# Nanobody mutants against an HMA domain-containing protein

The target was an HMA domain-containing protein from unclassified Candidatus Micrarchaeota.

Target sequence: MKKKVGIIGMTCHSCETLLTEAALEVKGVSSARADAKKGVLEVEVENAAALRNVFKAVEESGYSVKGVE

Starting nanobody, numbered sequentially: QVQLVESGGGLVQAGGSLKVSCAASGRTFSRYSMAWFRQAPGKEREFVSGINVGGRTYYADSVKGRFTISRDNTKNTVSLQMDSLKPEDTAVYYCAALPGDMSELDEEELYIYWGQGTQVTVSS

Predicted starting complex, target first:
Amino acid sequence: MKKKVGIIGMTCHSCETLLTEAALEVKGVSSARADAKKGVLEVEVENAAALRNVFKAVEESGYSVKGVE
Amino acid sequence: QVQLVESGGGLVQAGGSLKVSCAASGRTFSRYSMAWFRQAPGKEREFVSGINVGGRTYYADSVKGRFTISRDNTKNTVSLQMDSLKPEDTAVYYCAALPGDMSELDEEELYIYWGQGTQVTVSS
């Protein structure tokens, strides 16, 4: 499943790298790319549990989830 | 971290009303979509009602017109007003939180934070 996760607080390139790496460490995530200009984290997730764990990784990294498209 | 504590459960006669509430503590309650789930003895947990960040409400068909969900971001609470209660509404009611403004609130697997539950018993 491809998901665009809206992110609050991602404003710089190092933020993109941090969040991309955190998302890729989640079990069931096959790809991730954070884009600070769009304020989104694009992920490919296996199931709903993987997506939940992406949300958790976002919060643990110090950012907030705005929503999912 | 968000901690959720339910209250307001109890025993009520069929046709009666009860309000359950969920108090949230921790950061940024206003950035979470909130839901109520319930689990009756011997049954799977099921979605009851949800309210997203923007205030849009959602109801399972079995409770539409009888239950009303609301939130108060200044008190960090979500409440479920339950009217016209039936014995079939007997269950443990759980509050749950999902970060962000979501359009589908009935997917149990997406919820990060869960309360311990409050018992609602409807007698005939």

All structures and effects reported here were computed, not measured.

## Y32N

The predicted outcome of Y32N for engagement of the target was a large loss. In CDR1, Y32 had hydrogen-bonded to and packed against target E59. Asparagine, probably too short to reach, made no stable contact, and binder L98 also lost its packing on target F55.

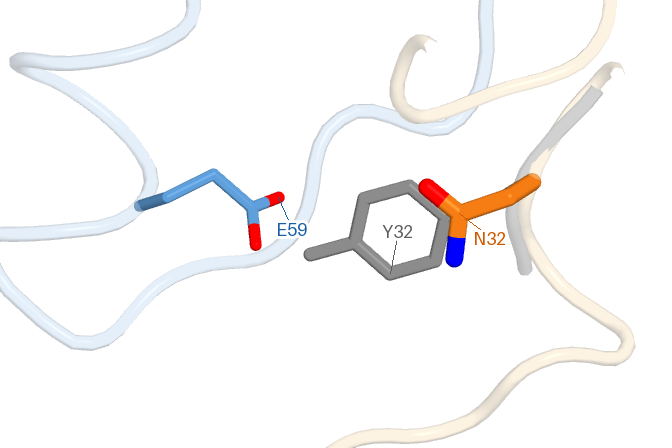
Y32N beside target E59, with the old side chain gray, the new one orange and target residues blue. Throughout, dashed lines are the polar contacts of just the one model drawn; some don't hold up in repeat predictions, and the text doesn't count them.

## G100D

The modelled effect of G100D on binding was a sharp reduction. This CDR3 glycine had only grazed target V65, K66 and G67, and the mutant could not be placed confidently. The loop may need glycine's flexibility or lack of bulk here.

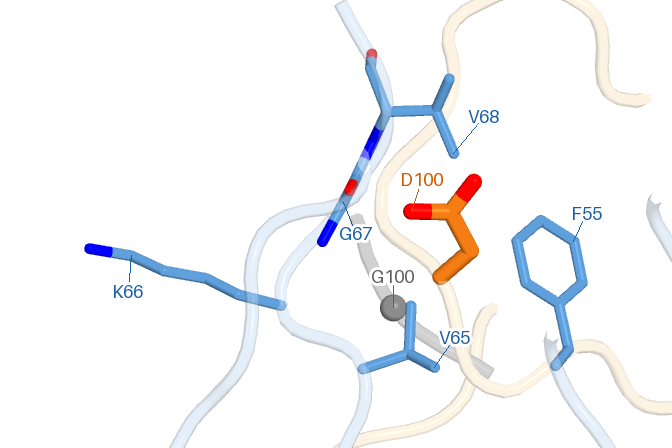
G100D laid onto the earlier pose, with target F55 and V65 to V68.

## D101N

Once D101N was made, the predicted interaction was strengthened, and the mutant became the running best. Both residues at this CDR3 position formed a backbone-to-backbone hydrogen bond with target K66. Removing the negative charge may have helped, but the contacts did not explain the gain.

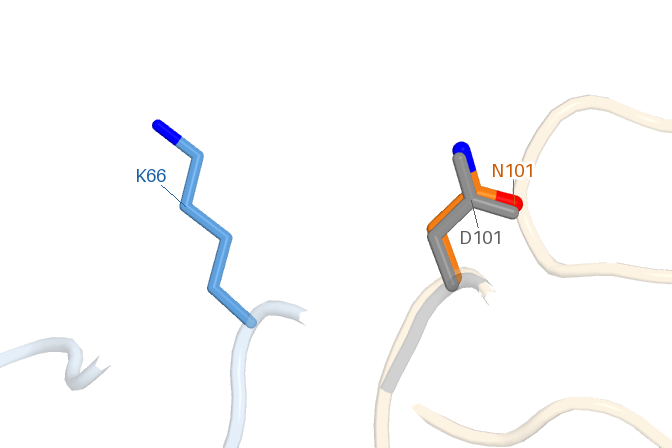
D101N beside target K66.

## P99L

The P99L mutant was predicted to bind far less favorably than the running best. P99, in CDR3, had packed against target F55 and V65, whereas leucine gave no reliable pose. Leucine is also hydrophobic, so proline's compact shape or backbone constraint probably mattered.

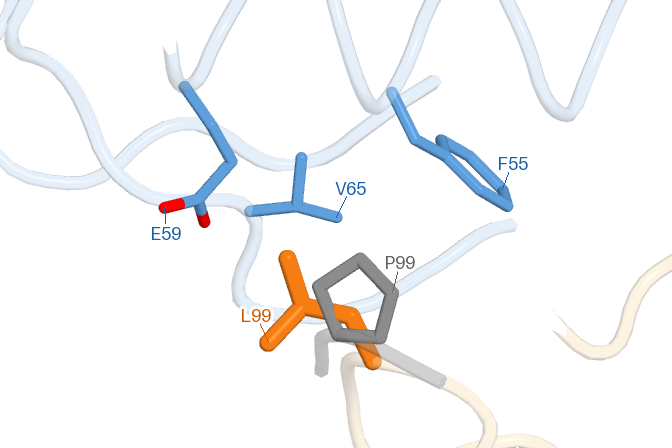
P99L with target F55, E59 and V65.

## Y113I

For computed engagement, Y113I was a loss. Isoleucine could not replace the hydrogen bond from this CDR3 tyrosine to target E59 and made no lasting contact. Binder Y32 also stopped packing on E59, while binder I112 exchanged its contact with target F55 for one with R52.

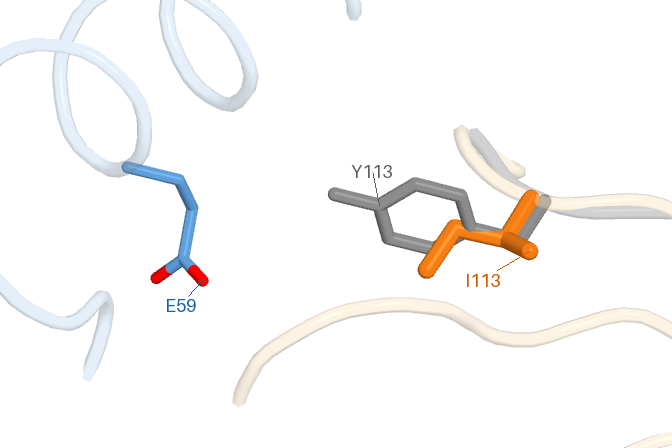
Y113I beside target E59.

## R31M

The effect of R31M on predicted binding was about neutral, and the running best was kept. R31, in CDR1, had packed on target I8, while methionine only brushed I8, S64 and V65. Neither that packing nor the positive charge appeared essential.

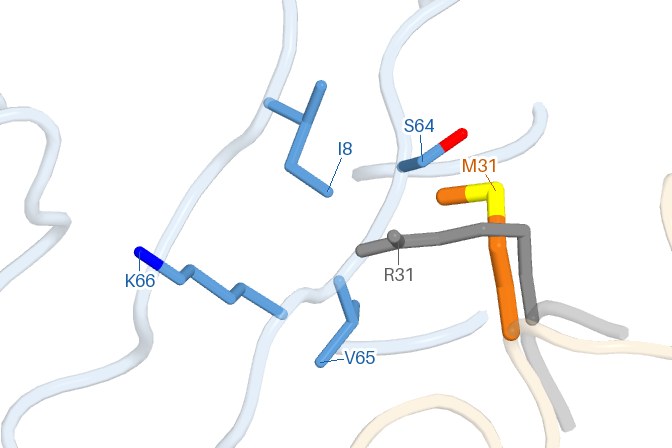
R31M with target I8, S64, V65 and K66.

## M102L+I112Y

With M102L+I112Y, the modelled interaction was severely undermined. In CDR3, M102 had packed on target F55, G67 and V68, and I112 on target F55 and K56. No dependable pose emerged. Branching at 102 or added bulk at 112 could have spoiled the fit around F55.

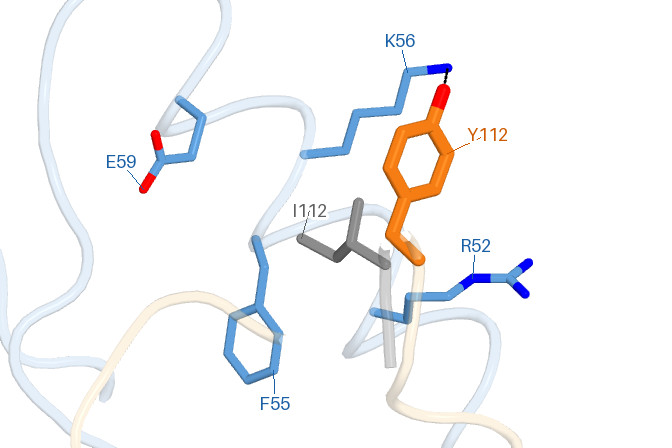
I112Y with target R52, F55, K56 and E59.

## I112F

In the modelled complex, I112F bound much less favorably than the running best. This change alone replaced the packing on target F55 and K56 with an uncertain pose, suggesting that an aromatic ring was too large against this helix.

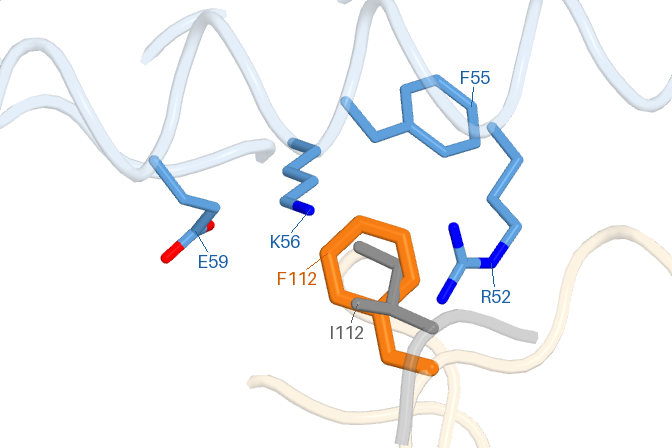
I112F with target R52, F55, K56 and E59.

## P99K+I112N

The predicted outcome of P99K+I112N was a heavy loss, with no convincing pose. Two nonpolar residues that had packed on target F55 became charged or polar. Burying such groups is generally costly, although the contribution of each change was unresolved.

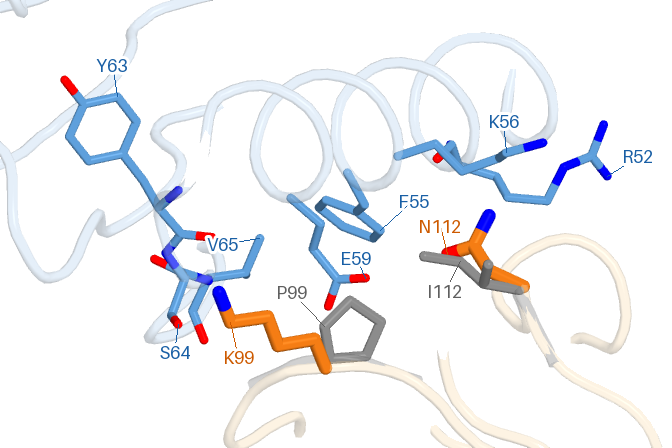
P99K+I112N laid onto the earlier pose, with target R52, F55, K56, E59 and Y63 to V65.

## Y32V

Y32V greatly reduced computed binding relative to the running best. Valine lost both the hydrogen bond and the packing with target E59. Binder I112 gained contact with target R52, but L98 lost target F55 and M102 lost target G67. As with asparagine, shortening residue 32 seemed to unsettle CDR3 too.

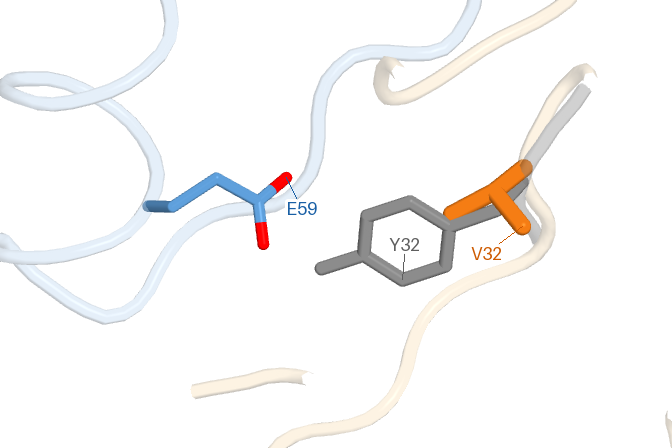
Y32V beside target E59.

## P99Y+I112S

After P99Y+I112S, the predicted interaction was badly weakened, and the pose was uncertain. Tyrosine may have crowded target F55 and V65, where proline had sat, while serine offered little nonpolar surface to F55 and K56. Either change could have been responsible.

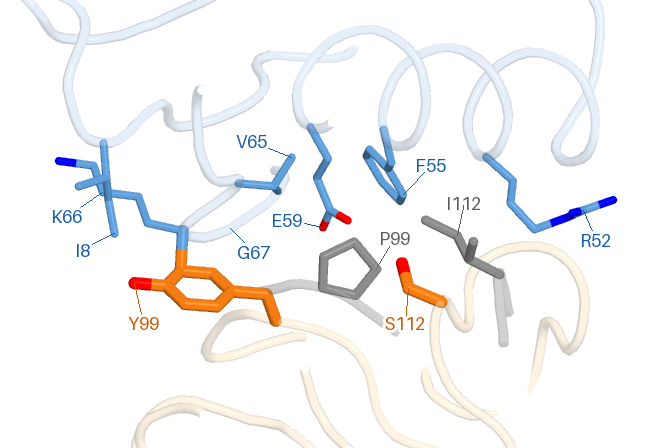
P99Y+I112S with target I8, R52, F55, E59 and V65 to G67.

## R27S+E107P

The R27S+E107P mutant was modelled as binding far less favorably, without a reliable pose. In the running best, CDR1 residue R27 had packed on target E59 and hydrogen-bonded to its backbone, and CDR3 residue E107 had packed on target A48. Serine lacks arginine's reach, and proline may have distorted CDR3; the two were not tested separately.

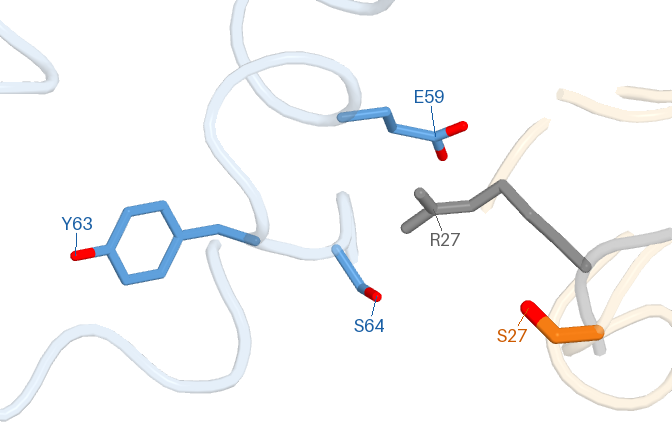
R27S with target E59, Y63 and S64.

## P99A+Y113N

For predicted engagement, P99A+Y113N was a major loss, and the mutant could not be positioned with confidence. It removed both the proline ring that lay against target F55 and V65 and the tyrosine that bonded to target E59. Other single changes at each position had already been unfavorable.

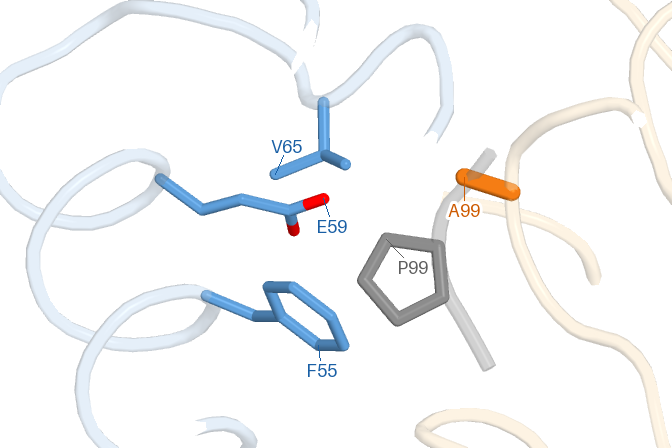
P99A with target F55, E59 and V65.

## G54S+I112V

The computed effect of G54S+I112V on binding was an improvement, and both changes joined D101N in the running best. Residue 54, in CDR2, made no stable target contact before or after. V112 kept the packing on target K56 but not on F55. Binder R27 gained a hydrogen bond to target S64, and P99 gained packing on target E59. The smaller valine may have let the loops settle differently, but neither change was isolated.

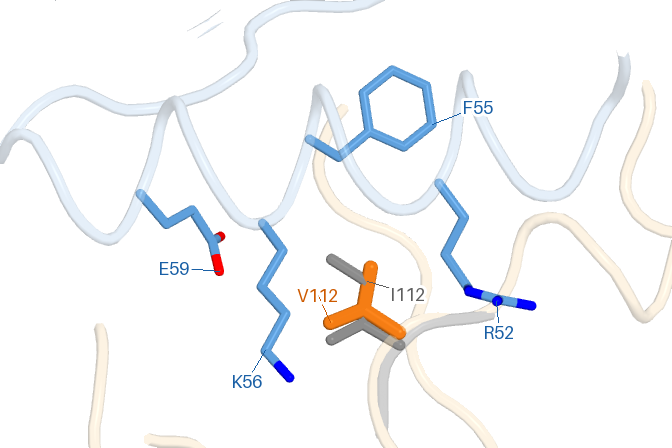
I112V with target R52, F55, K56 and E59.

## R27V+P99G

Once R27V+P99G was made, the predicted interaction was greatly undermined, leaving no trustworthy pose. R27 had by then formed a salt bridge with target E59 and hydrogen bonds to S64 and the backbone of E59 and Y63, none of which a valine side chain can make. Glycine also removed the ring that packed on target F55, E59 and V65. Either loss might have sufficed.

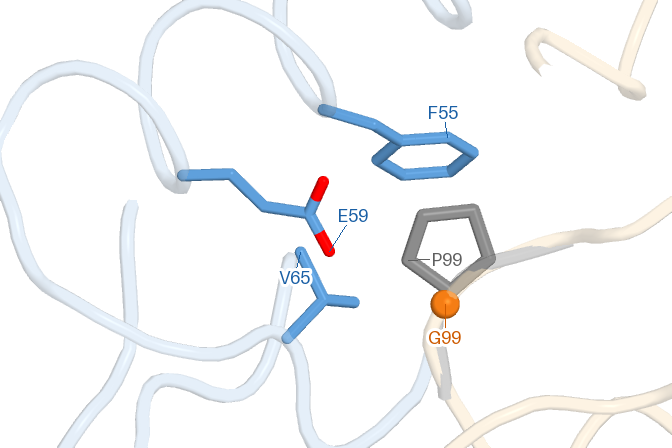
P99G laid onto the earlier pose, with target F55, E59 and V65.

## T28P+R31L

The T28P+R31L mutant was predicted to bind more favorably than the running best and replaced it. Neither threonine nor proline at 28 contacted the target steadily. R31 had packed on target I8 and S64 and hydrogen-bonded to S64, whereas leucine only skimmed I8, S64 and V65. These contacts did not account for the gain. Proline may have stiffened CDR1, but its effect was not separated from leucine's.

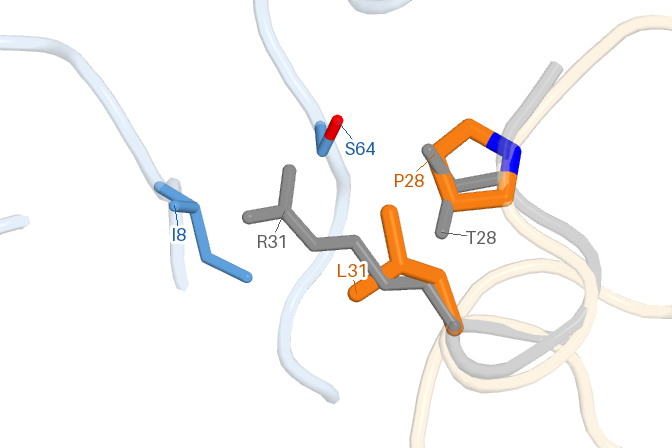
T28P+R31L with target I8 and S64.

## L31F+Y32F

The modelled outcome of L31F+Y32F was a large loss, with no confident placement. Y32F removed the hydroxyl that bonded to target E59, while L31F added bulk near target I8 and S64. The earlier changes at 32 made the missing hydroxyl a plausible but unproven cause.

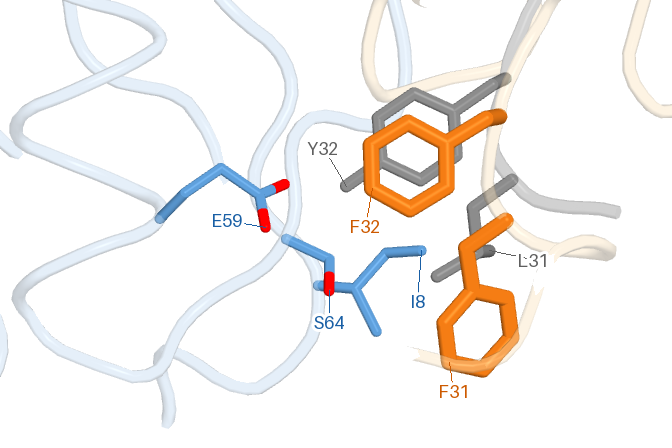
L31F+Y32F with target I8, E59 and S64.

## Final design

The best design overall carried T28P+R31L+G54S+D101N+I112V. It had a confidently modelled interface and was predicted to bind far more favorably than the starting nanobody.

Final sequence: QVQLVESGGGLVQAGGSLKVSCAASGRPFSLYSMAWFRQAPGKEREFVSGINVSGRTYYADSVKGRFTISRDNTKNTVSLQMDSLKPEDTAVYYCAALPGNMSELDEEELYVYWGQGTQVTVSS

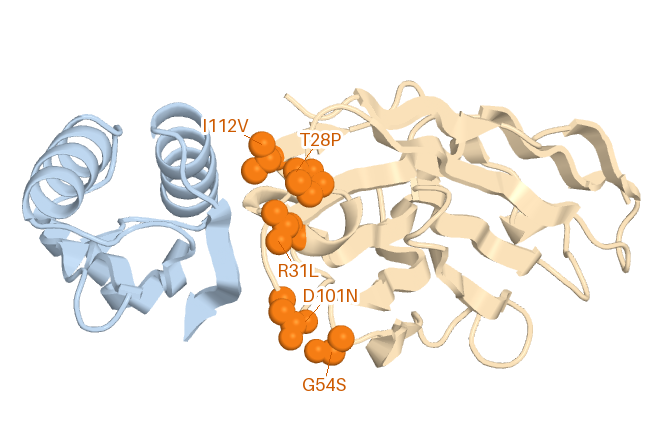
The final complex, with the target pale blue, the binder pale orange and side chains differing from the start as orange spheres.

## What the predictions favored

The predictions favored nonpolar packing around target F55, supplied in the final design by binder L98, P99, M102 and V112, which again touched F55. Proline at 99 and a modest, branched aliphatic residue at 112 suited this patch. Target E59 was a second anchor, served by long hydrogen-bond donors: tyrosines at binder 32 and 113, and a salt-bridging arginine at 27.

Binder N101 paired its backbone with target K66, and asparagine was preferred to aspartate there. Binder E109 formed a salt bridge with target R52, E107 packed on target A48, and L110 on A48 and L51, although none of these three was changed alone. Binder position 31 tolerated methionine and, alongside P28, leucine.

The predictions argued against shortening either tyrosine, placing aspartate at 100 or an aromatic ring at 112, and replacing P99. Loss of R27 was also disfavored, though it was tested only in paired changes.